User: A helical valine, with a nanobody's CDR3 loop gathered around it, marks this site on SdhE, the FAD assembly factor from Pseudomonadota.

Target: MVEDVELNRLFWHSRRGMLELDVLLVPFTKEVYATLNEVDRALYVRLLTCEDQDMFGWFMERSESEDPELQRMVRMILDRVQPK

Starting nanobody: EVQLLESGGGEVQPGGSLRLSCAASGFSVSNAALSWYRQAPGKQREWVSTITLAGNTEYAESVKGRFTISRDNAKNTLYLQMSSLRAEDTAVYYCAALVVYYDESGTEVFVGTKYWGQGTLVTVKP

The two are predicted to dock like this:
């Protein structure tokens, strides 16, 4: 179970001020985070601690994270934003 | 229906120039972050260039100074002007768009969807 206080905090952390990141991270926080298991929740929280420059490169598919777990989370987010 | 259609590929001599076009339909290019990628035979897809929603341009180091990304909002088209072409630029070039949609349900929600074109082949003769 995910509390409203935790979701509000993550919502603010997922707003990076780069629209390219915001359109990926904010909907994921609002719509997916609460459905994740504990391992993936912790992984997403760790992703949000990364620098905007690194995440921009990963999400724009310029480069991949050297951490396979972070790259797995990046892929999960990207797969969600593909047209159906 | 969103579509991205690349054109302008072909054969060119080393040192030559080409302009690639990516015609967009189903959204306005002004509401998307727009990118070019390329994939040479047997290699992984490589990022080439991006024009951000704010209008900033970025380039891979390997093409900086030789390629120019631009968009024409009136024609709803993304361009890649390529000059000083080299053999290593031979690849299928793809355009992609991260299209921004706004949802009015309760709070302002930003939603992005990423679309890809089918590719256009650029061959730089040895």
């Amino acid at each position: 179970m995910v509390e409203d206080v935790e979701l509000n905090r993550l919502f603010w952390h997922s707003r990076r001020g780069m629209l390219e990141l915001d359109v990926l991270l904010v909907p994921f926080t609002k719509e997916v985070y609460a459905t994740l298991n504990e391992v993936d929740r912790a992984l997403y929280v760790r992703l949000l601690t990364c620098e905007d420059q690194d995440m921009f490169g990963w999400f724009m598919e310029r480069s991949e994270s050297e951490d396979p777990e972070l790259q797995r989370m990046v892929r999960m987010i990207l797969d969600r934003v593909q047209p159906k | 229906e969103v579509q991205l259609l690349e054109s302008g590929g072909g054969e060119v001599q080393p040192g030559g120039s080409l302009r690639l076009s990516c015609a967009a339909s189903g959204f306005s290019v002004s509401n998307a972050a727009l990118s070019w990628y390329r994939q040479a035979p047997g290699k992984q897809r490589e990022w080439v260039s991006t024009i951000t929603l704010a209008g900033n341009t970025e380039y891979a180091e390997s093409v900086k100074g030789r390629f120019t990304i631009s968009r024409d909002n009136a024609k709803n088209t993304l361009y890649l002007q390529m000059s000083s072409l080299r053999a290593e630029d031979t690849a299928v070039y793809y355009c992609a768009a991260l299209v921004v949609y706004y949802d009015e349900s309760g709070t302002e929600v930003f939603v992005g969807t990423k679309y890809w074109g089918q590719g256009t082949l650029v061959t730089v003769k040895p």

How do they meet?

Model: Numbering sequentially along each chain, that valine is target V23. The binder's CDR3 covers it and target L19 and reaches V81 and P83, while the framework meets target M60, E61 and R62. Every structure here, and every gain, loss or lack of change, is computed rather than measured.

User: What does the swap L98->Y do?

Model: Binder L98, in CDR3, rests against target E20 and V23. The variant is predicted to bind far worse than the start. No reliable pose emerges, but a large ring with a hydroxyl may not fit where leucine does.

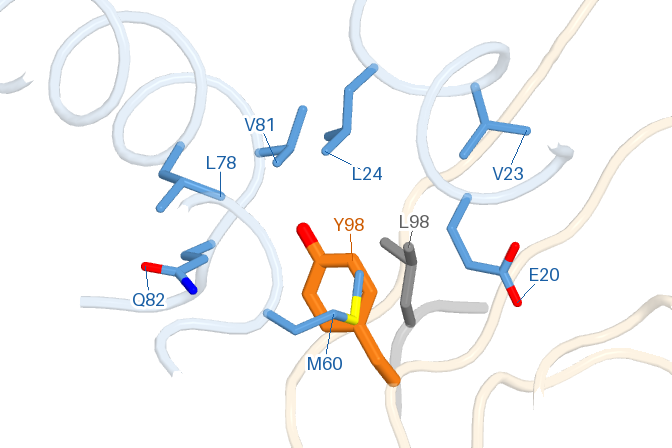
L98->Y near target E20, V23 and L24, with the old side chain gray, the new one orange and target residues blue. Only one of the repeated predictions is pictured each time, with dashes for its possible hydrogen bonds; only those that persist from model to model count as bonds in the text.

User: And Y102->L?

Model: Y102, also in CDR3, only grazes target L19. The swap is predicted to be severely damaging. The complex becomes uncertain, which so faint a contact does not explain; perhaps tyrosine supports the loop's shape.

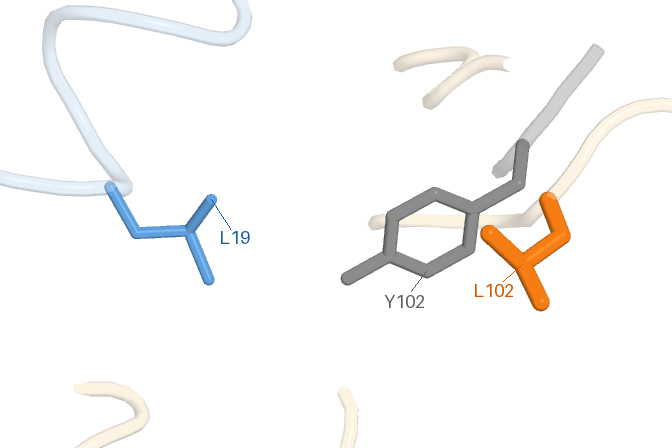
Y102->L beside target L19.

User: What about T113->F?

Model: T113 in CDR3 lies against target P83. Phenylalanine is predicted to be advantageous, making this the best design so far. Its ring settles on target V81, probably a better nonpolar match than small, polar threonine can offer.

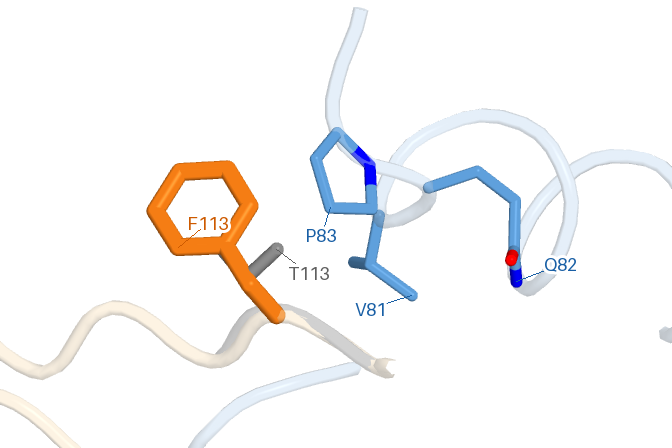
T113->F with target V81, Q82 and P83.

User: With F113 kept, how does E58->D fare?

Model: E58 in CDR2 forms a salt bridge with target R62. This variant is predicted to bind worse. The bridge survives and binder L98 gains target L24, so the contacts give no clear cause, though the shorter acid may pair less comfortably.

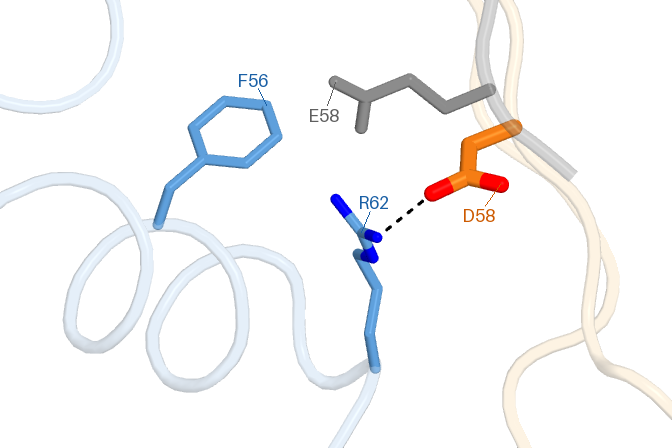
E58->D with target F56 and R62.

User: What if F110->W and G112->W come together?

Model: In CDR3, F110 covers target L19 and V23, while G112 lightly touches target V23 and V81. The pair is predicted to be highly damaging. It has no dependable pose; added bulk is a plausible cause, but neither tryptophan can be singled out.

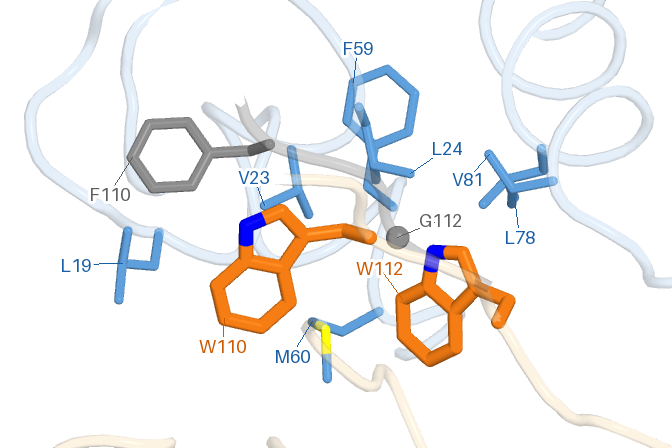
F110->W and G112->W laid onto the earlier pose, near target L19, V23 and V81.

User: How about L53->H with V100->F?

Model: L53 in CDR2 contacts target L19 and E20, and its backbone hydrogen-bonds to E20. V100 in CDR3 touches target V23. Together the swaps are predicted to be tolerated, with no gain, and are not kept. H53 retains L19 and the backbone bond, while F100 spreads over L19, E20 and V23, possibly offsetting the packing that H53 gives up.

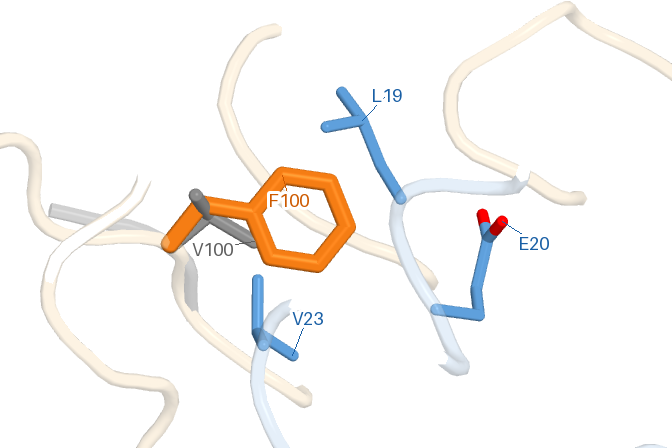
V100->F against target L19, E20 and V23.

User: What happens with K114->N?

Model: K114 in CDR3 makes a salt bridge to target E61 and a backbone hydrogen bond with target V81. Asparagine is predicted to bind much worse. No trustworthy pose remains; a short, neutral amide probably gives up the charge pairing without offering useful packing in return.

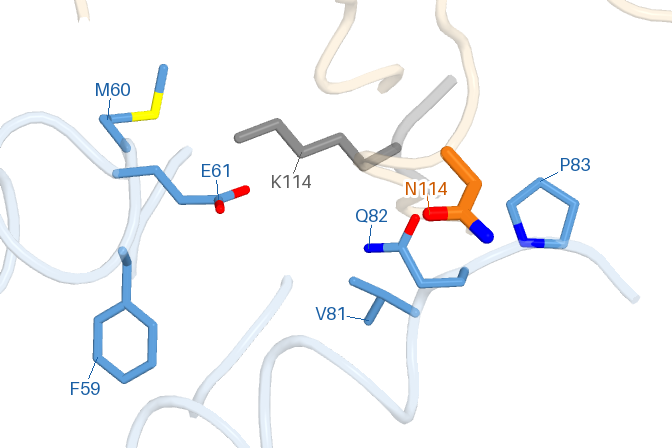
K114->N laid onto the earlier pose, near target M60, E61 and V81.

User: And L53->N?

Model: Binder L53 still sits on target L19 and E20. This swap is predicted to be very damaging. The binder's placement is unresolved, but asparagine may be too short and polar to cover L19 as leucine and histidine do.

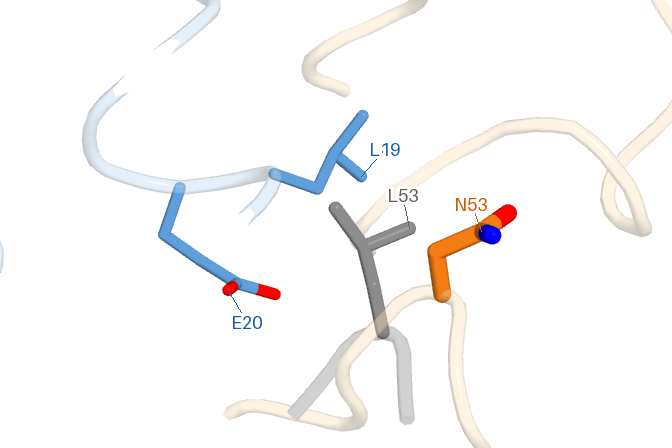
L53->N beside target L19 and E20.

User: What does V111->R do?

Model: V111 in CDR3 just brushes target V23. With arginine the nanobody is predicted to bind far better, and this becomes the best design so far. R111 lies across target P27 and forms a salt bridge with E31, while binder T52 gains target F56. The longer reach and complementary charge apparently outweigh any repulsion from nearby target R80.

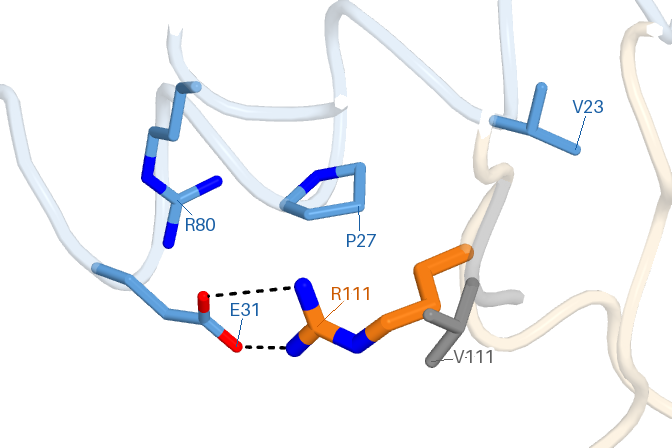
V111->R among target V23, P27, E31 and R80.

User: Carrying F113 and R111, what about F110->I?

Model: Binder F110 now only skims target P27. Isoleucine is predicted to be neutral and is not adopted. It contacts target L19 and V23, while binder T52 loses target F56, so the changes may cancel.

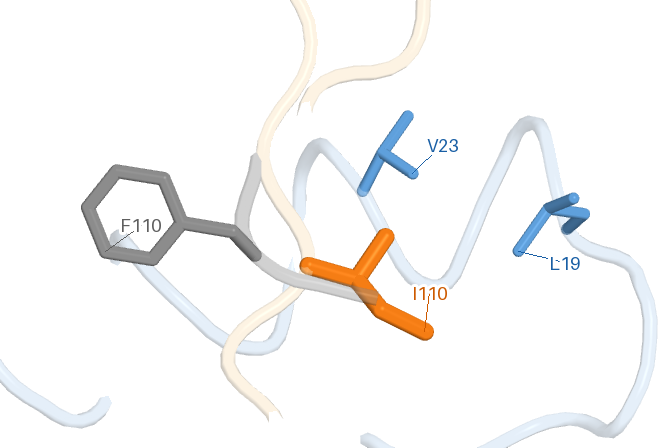
F110->I with target L19 and V23.

User: And S35->R together with F113->I?

Model: S35 in CDR1 has a faint contact with target M60, and binder F113 rests on target V81. The variant is predicted to bind far worse. With no credible pose, crowding by arginine and loss of the ring both remain possible causes.

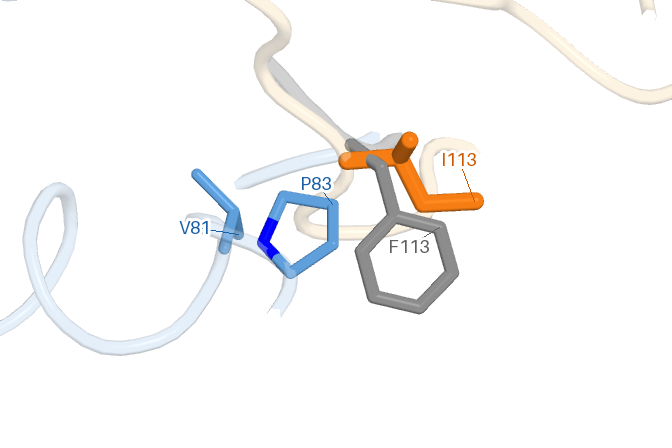
F113->I laid onto the earlier pose, near target V81 and P83.

User: How do R111->G and K114->L fare?

Model: Binder R111 and K114 form salt bridges with target E31 and E61, respectively. Replacing both is predicted to be strongly damaging. Both bridges vanish: G111 hardly reaches target V23 and P27, and L114 keeps only the backbone bond to target V81. Binder G112 also loses its backbone bond to V23. Lost charge pairing and a looser loop could each contribute.

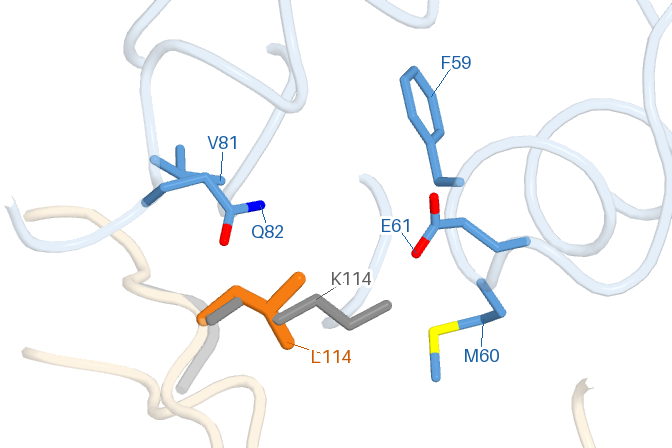
K114->L near target M60, E61 and V81.

User: What about R111->L alone?

Model: Binder R111 spans target P27 and E31. The leucine variant is predicted to bind much worse. L111 finds no lasting contact, and the bond from binder G112 to target V23 disappears again. Being nonpolar seems insufficient here unless the side chain actually engages P27.

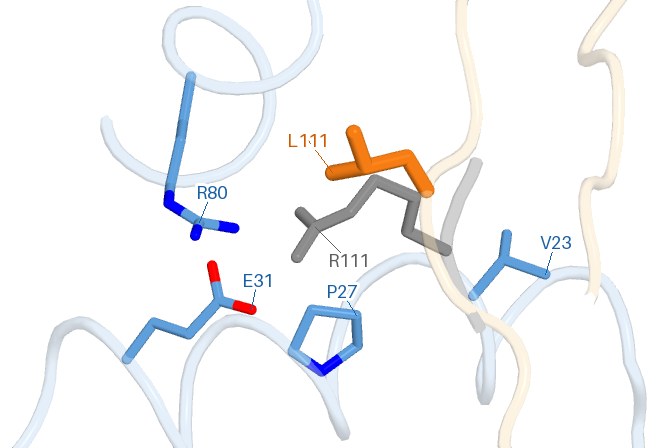
R111->L with target V23, P27 and E31.

User: And V109->P with R111->Y?

Model: V109 in CDR3 touches target L19 and V23, and binder R111 meets target P27 and E31. This combination is predicted to be tolerated, leaving the best design so far unchanged. P109 keeps L19, Y111 lies on P27, and binder F113 gains target Q82. The salt bridge thus looks dispensable in this setting, though either the ring or the proline could be compensating.

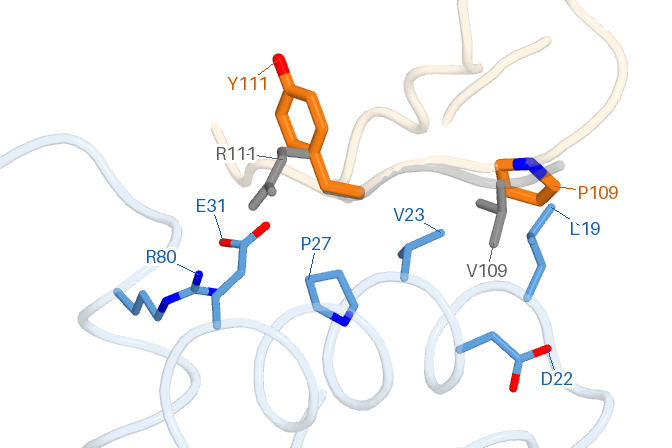
V109->P and R111->Y near target L19, V23, P27 and E31.

User: What do V109->F and G112->L do?

Model: Binder V109 leans on target L19 and V23, and G112 bonds to V23 backbone to backbone. The prediction is for far worse binding. F109 reaches target D22, V23, V26 and P27, and L112 meets target V23, L24, P27 and V81. However, the backbone bond goes, binder L98 leaves E20 and V23, and binder R111 leaves P27. The added bulk seems to displace more useful contacts.

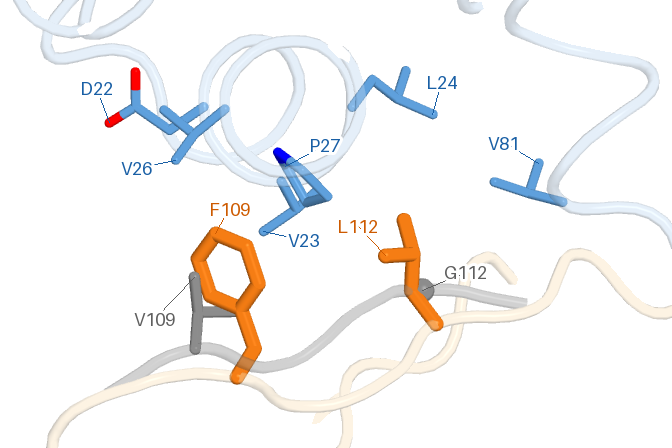
V109->F and G112->L near target V23, L24 and P27, with the old binder laid onto the new pose.

User: How about T52->N with N56->D?

Model: In CDR2, T52 touches target F56, while binder N56 has no stable partner. The swaps are predicted to be damaging. N52 only grazes target E20 and F56, and binder D56 remains unengaged. Weaker packing or the extra negative charge might be responsible.

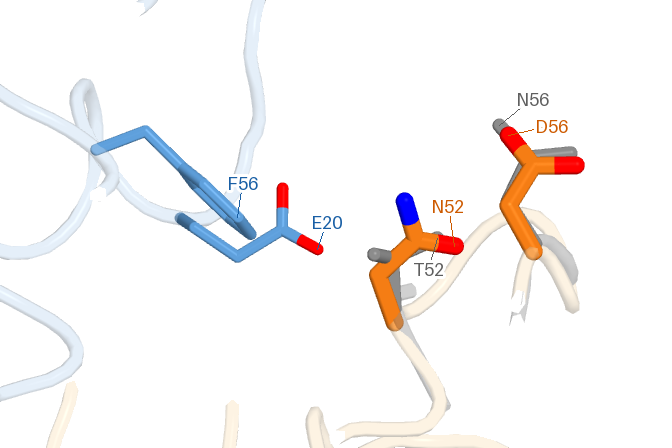
T52->N and N56->D with target E20 and F56.

User: And T52->R?

Model: Binder T52 again starts against target F56. This variant is predicted to bind about equally well and is not kept. Arginine holds F56 and adds a salt bridge to target E20, whose benefit may be spent on restraining a flexible side chain and stripping its water.

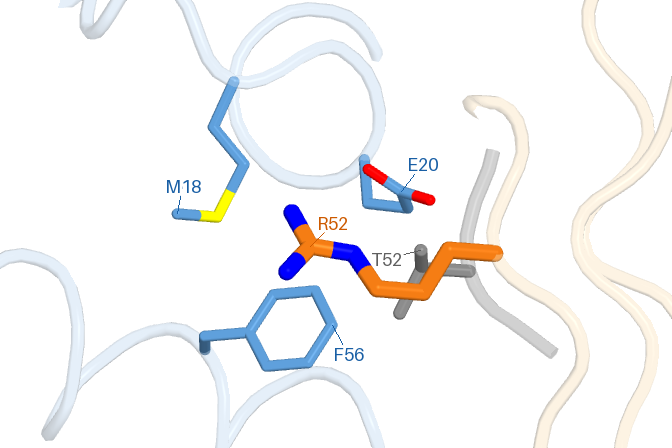
T52->R near target M18, E20 and F56.

User: What happens with V109->P and K114->F?

Model: Binder V109 contacts target L19 and V23; K114 pairs with target E61 and bonds to the V81 backbone. The combination is predicted to be advantageous and becomes the best design so far. P109 keeps L19. F114 retains the backbone bond and trades the salt bridge for a nonpolar patch of target L24, M60, L78 and V81. Burying that ring likely helps, since proline also appears in a neutral variant, but neither swap is assessed alone.

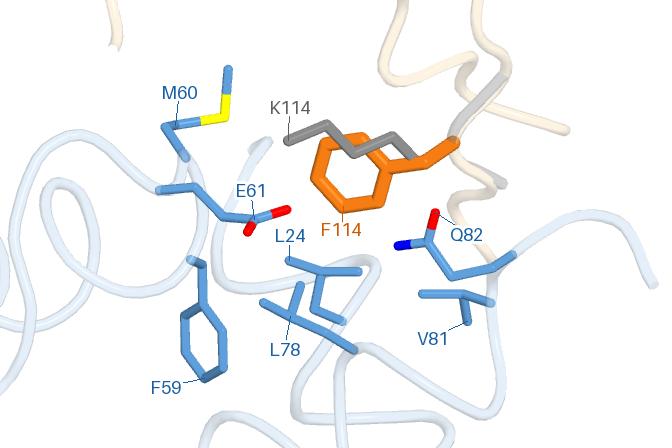
K114->F among target L24, M60, L78 and V81.

User: With those two added, what does L53->Q do?

Model: Binder L53 lies on target L19 and E20. Glutamine is predicted to be tolerated, without improvement, so leucine stays. Q53 preserves the L19 contact and the backbone bond to E20. Being one carbon longer than asparagine, it suggests that reach matters more here than strict hydrophobicity.

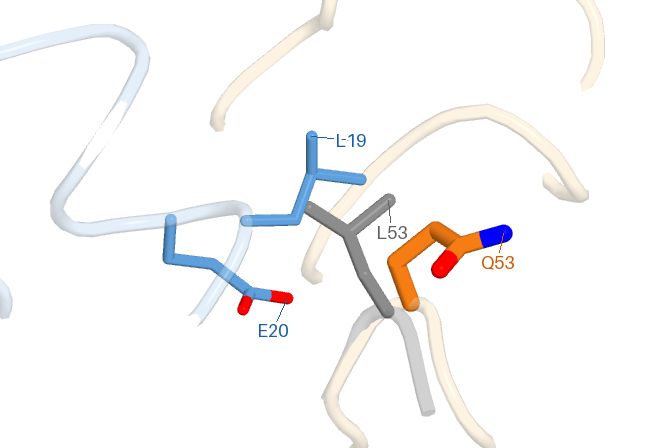
L53->Q beside target L19 and E20.

User: Which design is best overall?

Model: The one carrying V109->P, V111->R, T113->F and K114->F, which is predicted to bind far better than the start.

Its sequence: EVQLLESGGGEVQPGGSLRLSCAASGFSVSNAALSWYRQAPGKQREWVSTITLAGNTEYAESVKGRFTISRDNAKNTLYLQMSSLRAEDTAVYYCAALVVYYDESGTEPFRGFFYWGQGTLVTVKP

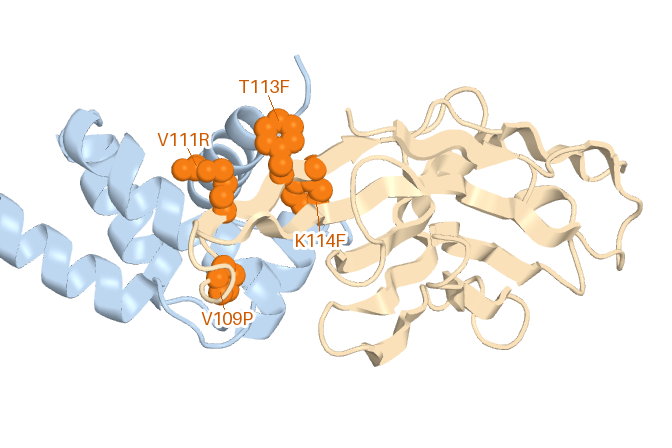
The whole final complex, with the target pale blue, the binder pale orange and side chains that differ from the start as orange spheres.

User: So what does this target want from a binder?

Model: The predictions favor a CDR3 that covers the nonpolar surface around target L19, V23 and L24, held by backbone bonds from binder 112 and 114 to target V23 and V81. Binder 111 does best with a large side chain on target P27: arginine, which also reaches E31, or tyrosine alongside P109. Phenylalanine suits binder 113, over target V81 to P83, and, together with P109, binder 114, against target L24, M60 and L78. In CDR2, they favor glutamate at 58 for target R62 and enough length at 53 to reach target L19, while binder 52 and 110 allow some variation.

They also favor keeping binder L98, Y102 and G112. The choices to avoid are tyrosine at 98, leucine at 102 or 111, asparagine at 53 or 114, and probably bulk at 112, although that appears only in paired swaps. Extra contacts and salt bridges do not by themselves improve predicted binding, particularly when they push existing ones aside.